User: The target is an FHA domain-containing protein from Planctomycetota, possibly just one domain of it.

Target: MIRITLLENDREVPREFPADVVTVGRSSENALEIKESSISRLHCEIAFVGGKAMLINHAKTNGTLVNGKLVGEAMLKAGDEILIGRVKLRFDGASEGAVPPAVGKGGAGGSGTRKKALHRRRRD

Starting nanobody, numbered sequentially: QVQLVESGGGLVQAGGSLRLSCAASGFTSPATLMYWYRQAPGKEREWVAAIFRLLGIKEYADSVKGRFTISRDNAKNTVYLQMNSLKPEDTAVYYCYVVQGGEYWGQGTQVTVSA

Structure prediction before any mutation:
């Protein structure tokens, strides 16, 4: 379970992903799809393996910042802020019980990515 | 064309060893981040090991710690999984998985461990 909150100007949108690996980007093939022109089609990857949360940057243009620092790869802890283009995320934590990455590309009627996690919740 | 090709699977007796290879080709940047997964008959695919390039971190599933070692040969653009002290429970198809310009799976290599 990887937990990420999208931070808007005046609200938070929590997301949960029962996945070992969450890809983040503009493309519908990502587990976390964000339709925002300032981020890459595949912008970054967040993995929880071996009890550790790791972020890997895949963006070429705007990069990925963790707590204001540009990174290629970073270990994450709960509360860390992630900036991708104009989009701000908070890493809320991770726990065991994840599902492996989906096999293949996006399919008929939608993406083959896991952007619809096992359980979807919103925080007010 | 991006390709991941696993090799080195086979039949081995319990207590034996195998070394798996995952050769990566067709990536526009170095494909140095790699995960190993496995899928046993009738089970969900599960994570086994990972190697992270920049921090030099290697991680293992609890079930394989101390028996499996992940490593990398930069000259061959290949990642290895050395599997020692094999158990029948390690019987599975082993896959490599990479995120690099997209998400990619190899075709898999069968490992069978007989009692």

Model: All structures and effects on binding here are a prediction model's best guesses, not measurements.

User: What does L54→F/Y97→G do to the nanobody?

Model: It is predicted to bind far more weakly. In CDR2, F54 keeps the backbone hydrogen bond to target E73 but loses target G72. In CDR3, glycine removes the ring that lay against target V21 and P101. The pose shifts, and binder Y35 loses its hydrogen bond to target E45. The missing ring is a plausible cause, though the substitutions are not separated.

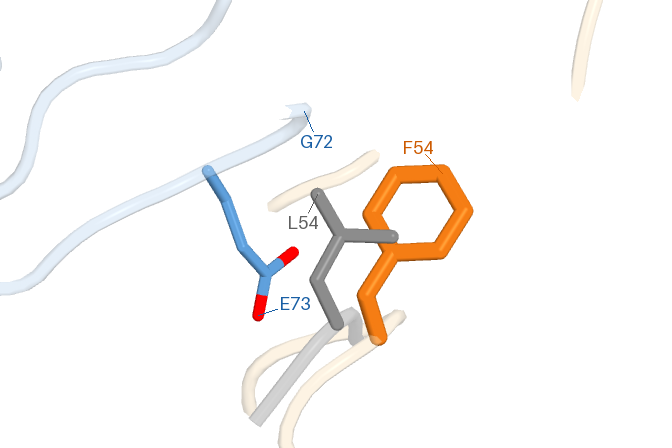
L54→F beside target G72 and E73, with the old binder laid onto the new pose, the old side chain gray, the new orange and the target blue. In every panel, a dashed line is a polar contact in that particular model; some don't hold up in repeat predictions, and the text doesn't count them.

User: And S29→I/A31→S/E103→Q?

Model: This mutant is predicted to bind more tightly and becomes the parent. Neither CDR1 position touches the target steadily, before or after. In CDR3, Q103 still rests on target T23 but gives up glutamate's hydrogen bond. Shedding a negative charge may help near target E29, although no single substitution can be credited.

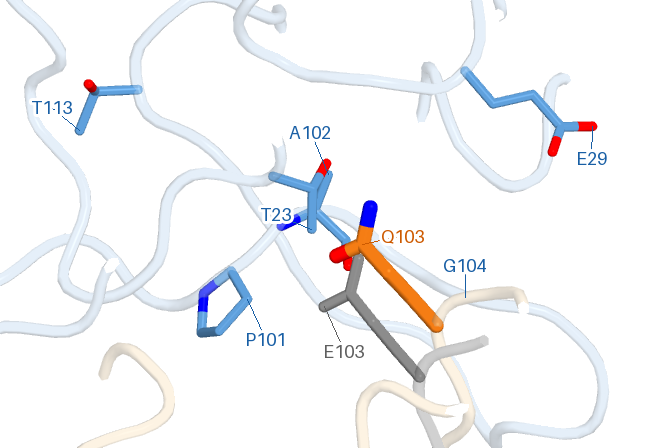
E103→Q with target T23, E29 and nearby residues.

User: What about R53→K/V99→R?

Model: The pair is predicted to be severely damaging, and no reliable pose emerges. Binder R53 only grazed target E73, whereas V99 nestled among target T23, L42, E45 and H58. A long, charged arginine probably fits that spot poorly.

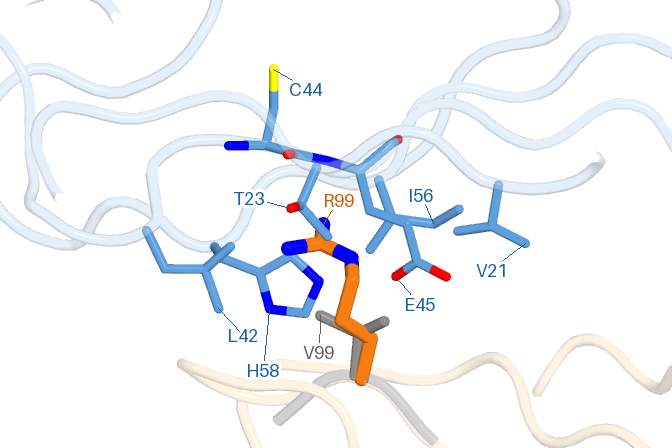
V99→R laid onto the parent's pose, with target residues including T23, L42, E45 and H58.

User: How does Y35→N fare?

Model: Predicted binding is much weaker. This CDR1 tyrosine covered target V21, A47 and V49 and hydrogen-bonded to target E45. Asparagine merely brushes V49, in a different pose. It seems too short to span the hydrophobic patch and reach the carboxylate.

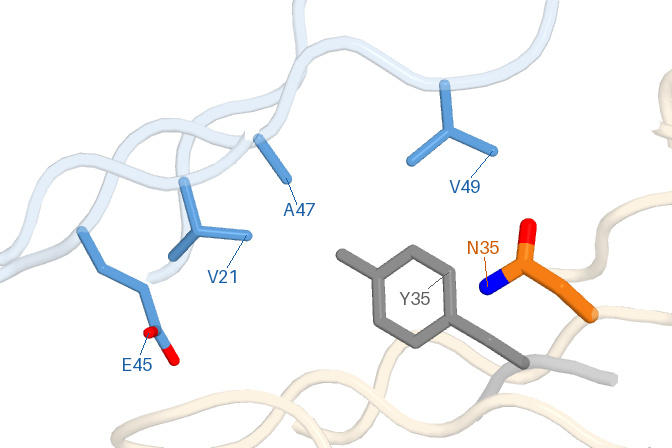
Y35→N with target V21, E45, A47 and V49.

User: What happens with E59→Y?

Model: It is predicted to be deleterious. In CDR2, E59 formed a salt bridge with target K52. Tyrosine lies against K52 and target M54 in a shifted pose, but that added contact apparently does not repay the lost charge pairing.

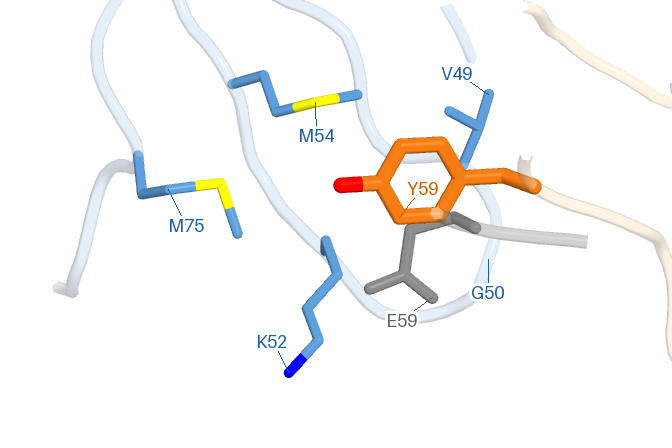
E59→Y with target K52, M54 and their neighbors.

User: And T32→S/I57→L/Q103→R?

Model: Together they are predicted to weaken binding greatly. Binder positions 32 and 57 lose their faint contacts, which included target I56 and M54 respectively. R103 stays on target T23 and adds a hydrogen bond to the backbone of target E29 as the pose shifts. These contacts do not explain so large a drop.

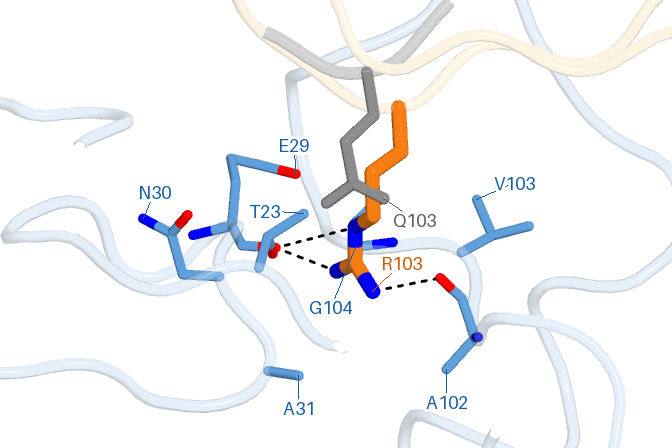
Q103→R with target T23, E29 and surrounding residues.

User: What does P30→G/G101→D do?

Model: It is predicted to be beneficial, so this is the new parent. Binder position 30 makes no steady contact either way, and D101 skims target L42 just as glycine did. The pose shifts, and the backbone of binder R53 now hydrogen-bonds to target E73. Moving a glycine and removing a proline may reshape the loops, but that is an inference.

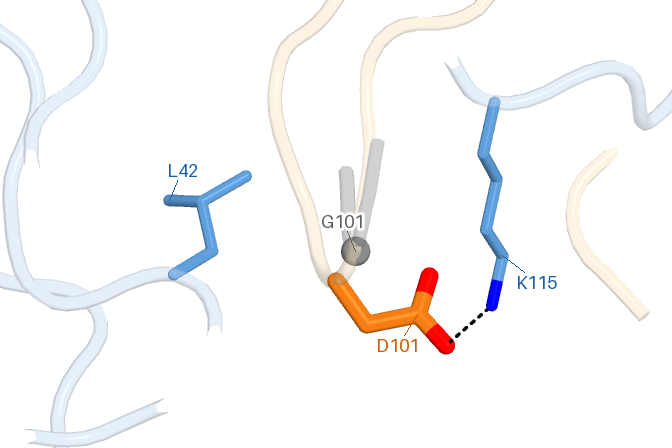
G101→D with target L42 and K115.

User: How about Q100→Y?

Model: The predicted effect is neutral, and the parent stays. Binder Q100 lightly touched target L42 and H58, while Y100 makes a backbone hydrogen bond to H58. That bond needs no aromatic ring and brings no evident gain.

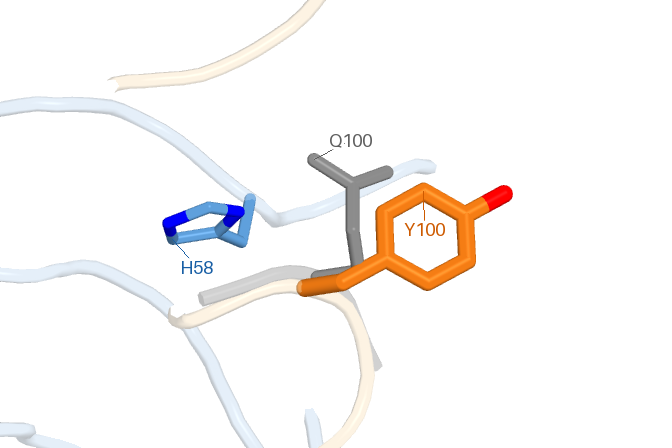
Q100→Y beside target H58.

User: And R53→N?

Model: This mutant is predicted to bind more weakly. The backbone bond to target E73 survives, but the pose shifts, separating binder F52 from E73 and loosening binder Y37's contact with target D20. The side chain may therefore influence how CDR2 sits.

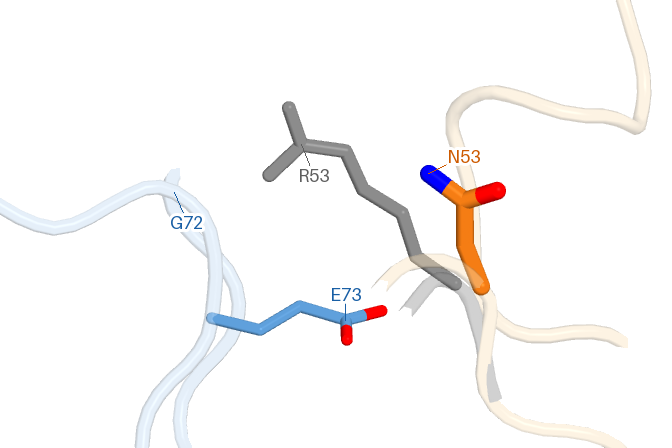
R53→N with target G72 and E73.

User: What about R53→S/Q103→T?

Model: The combination is predicted to be deleterious. S53 keeps the backbone bond to target E73 and adds one through its side chain, but the shorter T103 scarcely reaches target T23. Binder Y37 again loses its packing against target D20. Either substitution could be responsible.

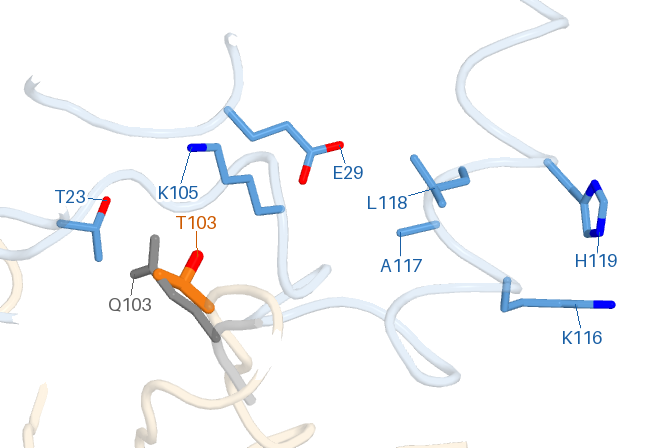
Q103→T with target residues including T23, E29 and K105.

User: What does L33→A do?

Model: It is predicted to be advantageous and is carried forward into the parent. In CDR1, alanine still touches target I56, and binder F52 now settles against I56 too. Trimming the leucine probably makes room for the ring.

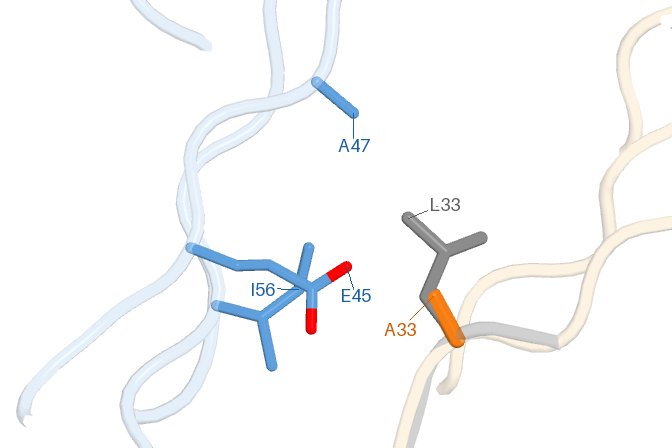
L33→A with target E45, A47 and I56.

User: And R53→K/E59→W/Y104→L?

Model: These are predicted to be tolerated, without displacing the parent. K53 preserves arginine's contacts with target E73, and binder position 104 makes no steady contact before or after. W59 gives up the salt bridge but spreads across target V49, K52, A53, M54 and M75. That broader hydrophobic coverage may compensate where tyrosine's did not. Tolerance of K53 also points to V99→R as the earlier problem.

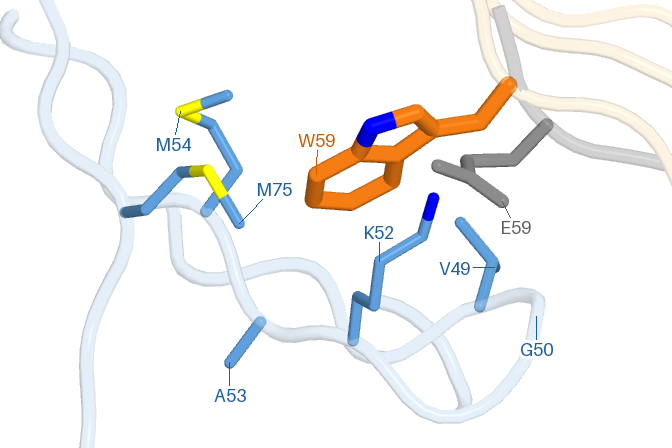
E59→W with target residues including V49, K52, M54 and M75.

User: How does R53→L/Q100→Y/Q103→L fare?

Model: Predicted binding is about the same. L53 retains the backbone bond to target E73 but no longer packs against it. Y100 only skirts target L42, H58 and K60, and L103 loosens the contact with target T23. New contacts, such as binder F52 with target A47, may offset the losses.

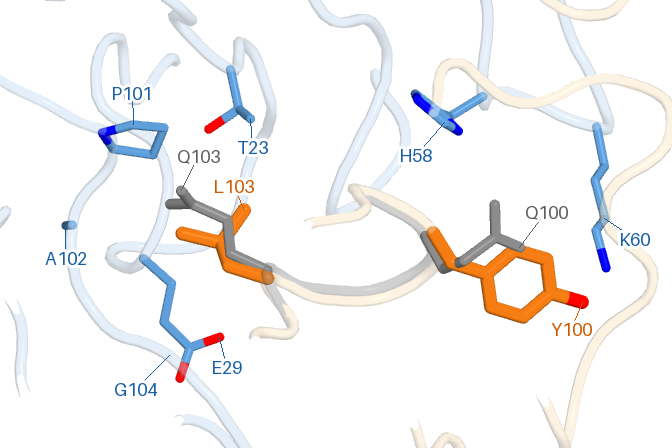
Q103→L and Q100→Y with target residues including T23, E29, H58 and K60.

User: And just R53→L/Q103→L?

Model: That is also predicted to be neutral, so the parent is kept. Again L53 holds the backbone bond to target E73 and L103 grazes target T23. Y100 evidently added little, and position 53 does not appear to require a positive charge.

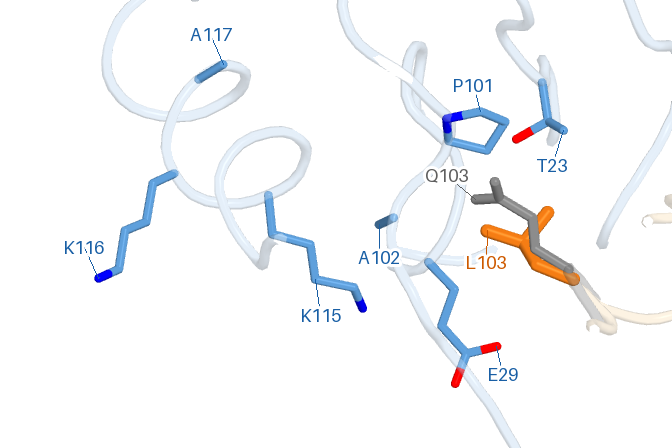
Q103→L with target T23, E29 and nearby residues.

User: What about R53→Y/Y97→M/V99→K?

Model: The mutant is predicted to bind much more weakly. Y53 keeps its contacts with target E73 and adds a hydrogen bond to the backbone of target G72. However, M97 retains only target V21, losing P101, and K99 leaves target L42 and H58. The pose shifts, and binder Y37 and W105 also lose P101. The CDR3 substitutions are the likelier cause, though neither is isolated.

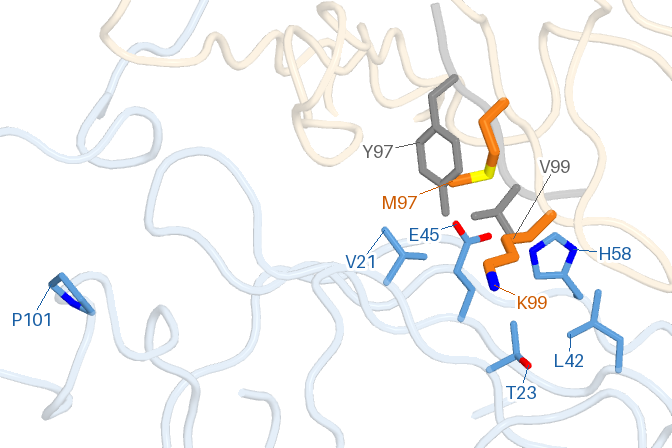
V99→K and Y97→M with target V21, T23, L42, E45, H58 and P101.

User: What does Y35→H do?

Model: It is predicted to be strongly deleterious. Histidine makes only glancing contact with target V21, E45 and A47, the hydrogen bond to E45 disappears, and the pose shifts. Like asparagine, it seems to lack tyrosine's reach and hydrophobic surface.

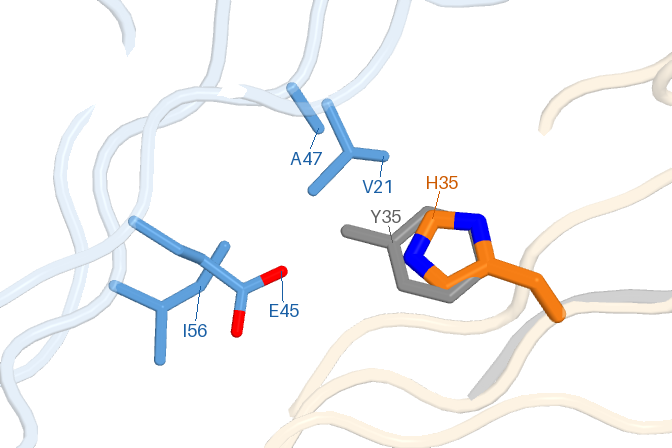
Y35→H with target V21, E45, A47 and I56.

User: And L54→A?

Model: No real change in binding is predicted, and the parent stands. Like leucine, A54 lies against target E73 and hydrogen-bonds to it through the backbone, so the larger side chain appears dispensable.

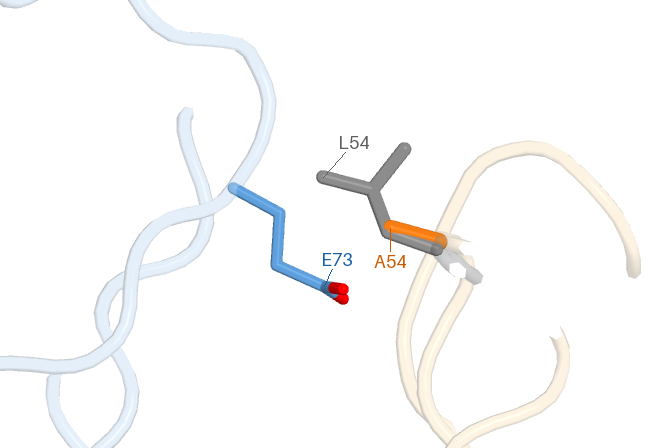
L54→A beside target E73.

User: Which design is best overall, and what does this target want?

Model: The best carries S29→I/P30→G/A31→S/L33→A/G101→D/E103→Q. It is predicted to bind far more tightly than the start, with a confidently modelled interface.

Final nanobody: QVQLVESGGGLVQAGGSLRLSCAASGFTIGSTAMYWYRQAPGKEREWVAAIFRLLGIKEYADSVKGRFTISRDNAKNTVYLQMNSLKPEDTAVYYCYVVQDGQYWGQGTQVTVSA

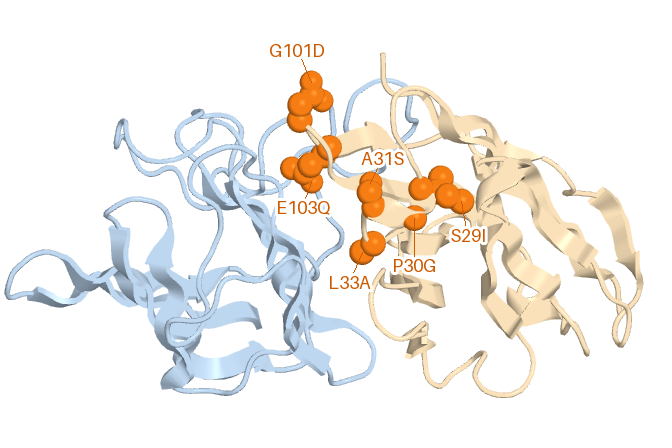
The final complex, with the target pale blue, the binder pale orange and the side chains that differ from the start as orange spheres.

The predictions favor a binder that covers the hydrophobic face of the target's strands. Binder Y35 is the clearest requirement, lying over target V21 and A47 while bonding to E45. A small residue at binder position 33 seems to let F52 reach target I56 as well as V49 and M54. In CDR3, they favor keeping Y97 against target V21 and P101, and compact V99 among target T23, L42, E45 and H58. Framework Y37, R45, W47 and W105 contact target V49, G50 and the P100 to V103 loop, but their importance is untested.

At the edges, binder E59 suits target K52, with tryptophan a possible alternative, and Q103 sits well on target T23. Binder positions 53 and 54 bond to target E73 through their backbones and allow some variety: arginine, lysine or leucine at 53, and leucine or alanine at 54.

The predictions argue against shorter polar residues at binder position 35, asparagine at 53 and tyrosine at 59. Less certainly, since these come only in combinations, they disfavor removing the ring at 97 or placing a long, positively charged side chain at 99.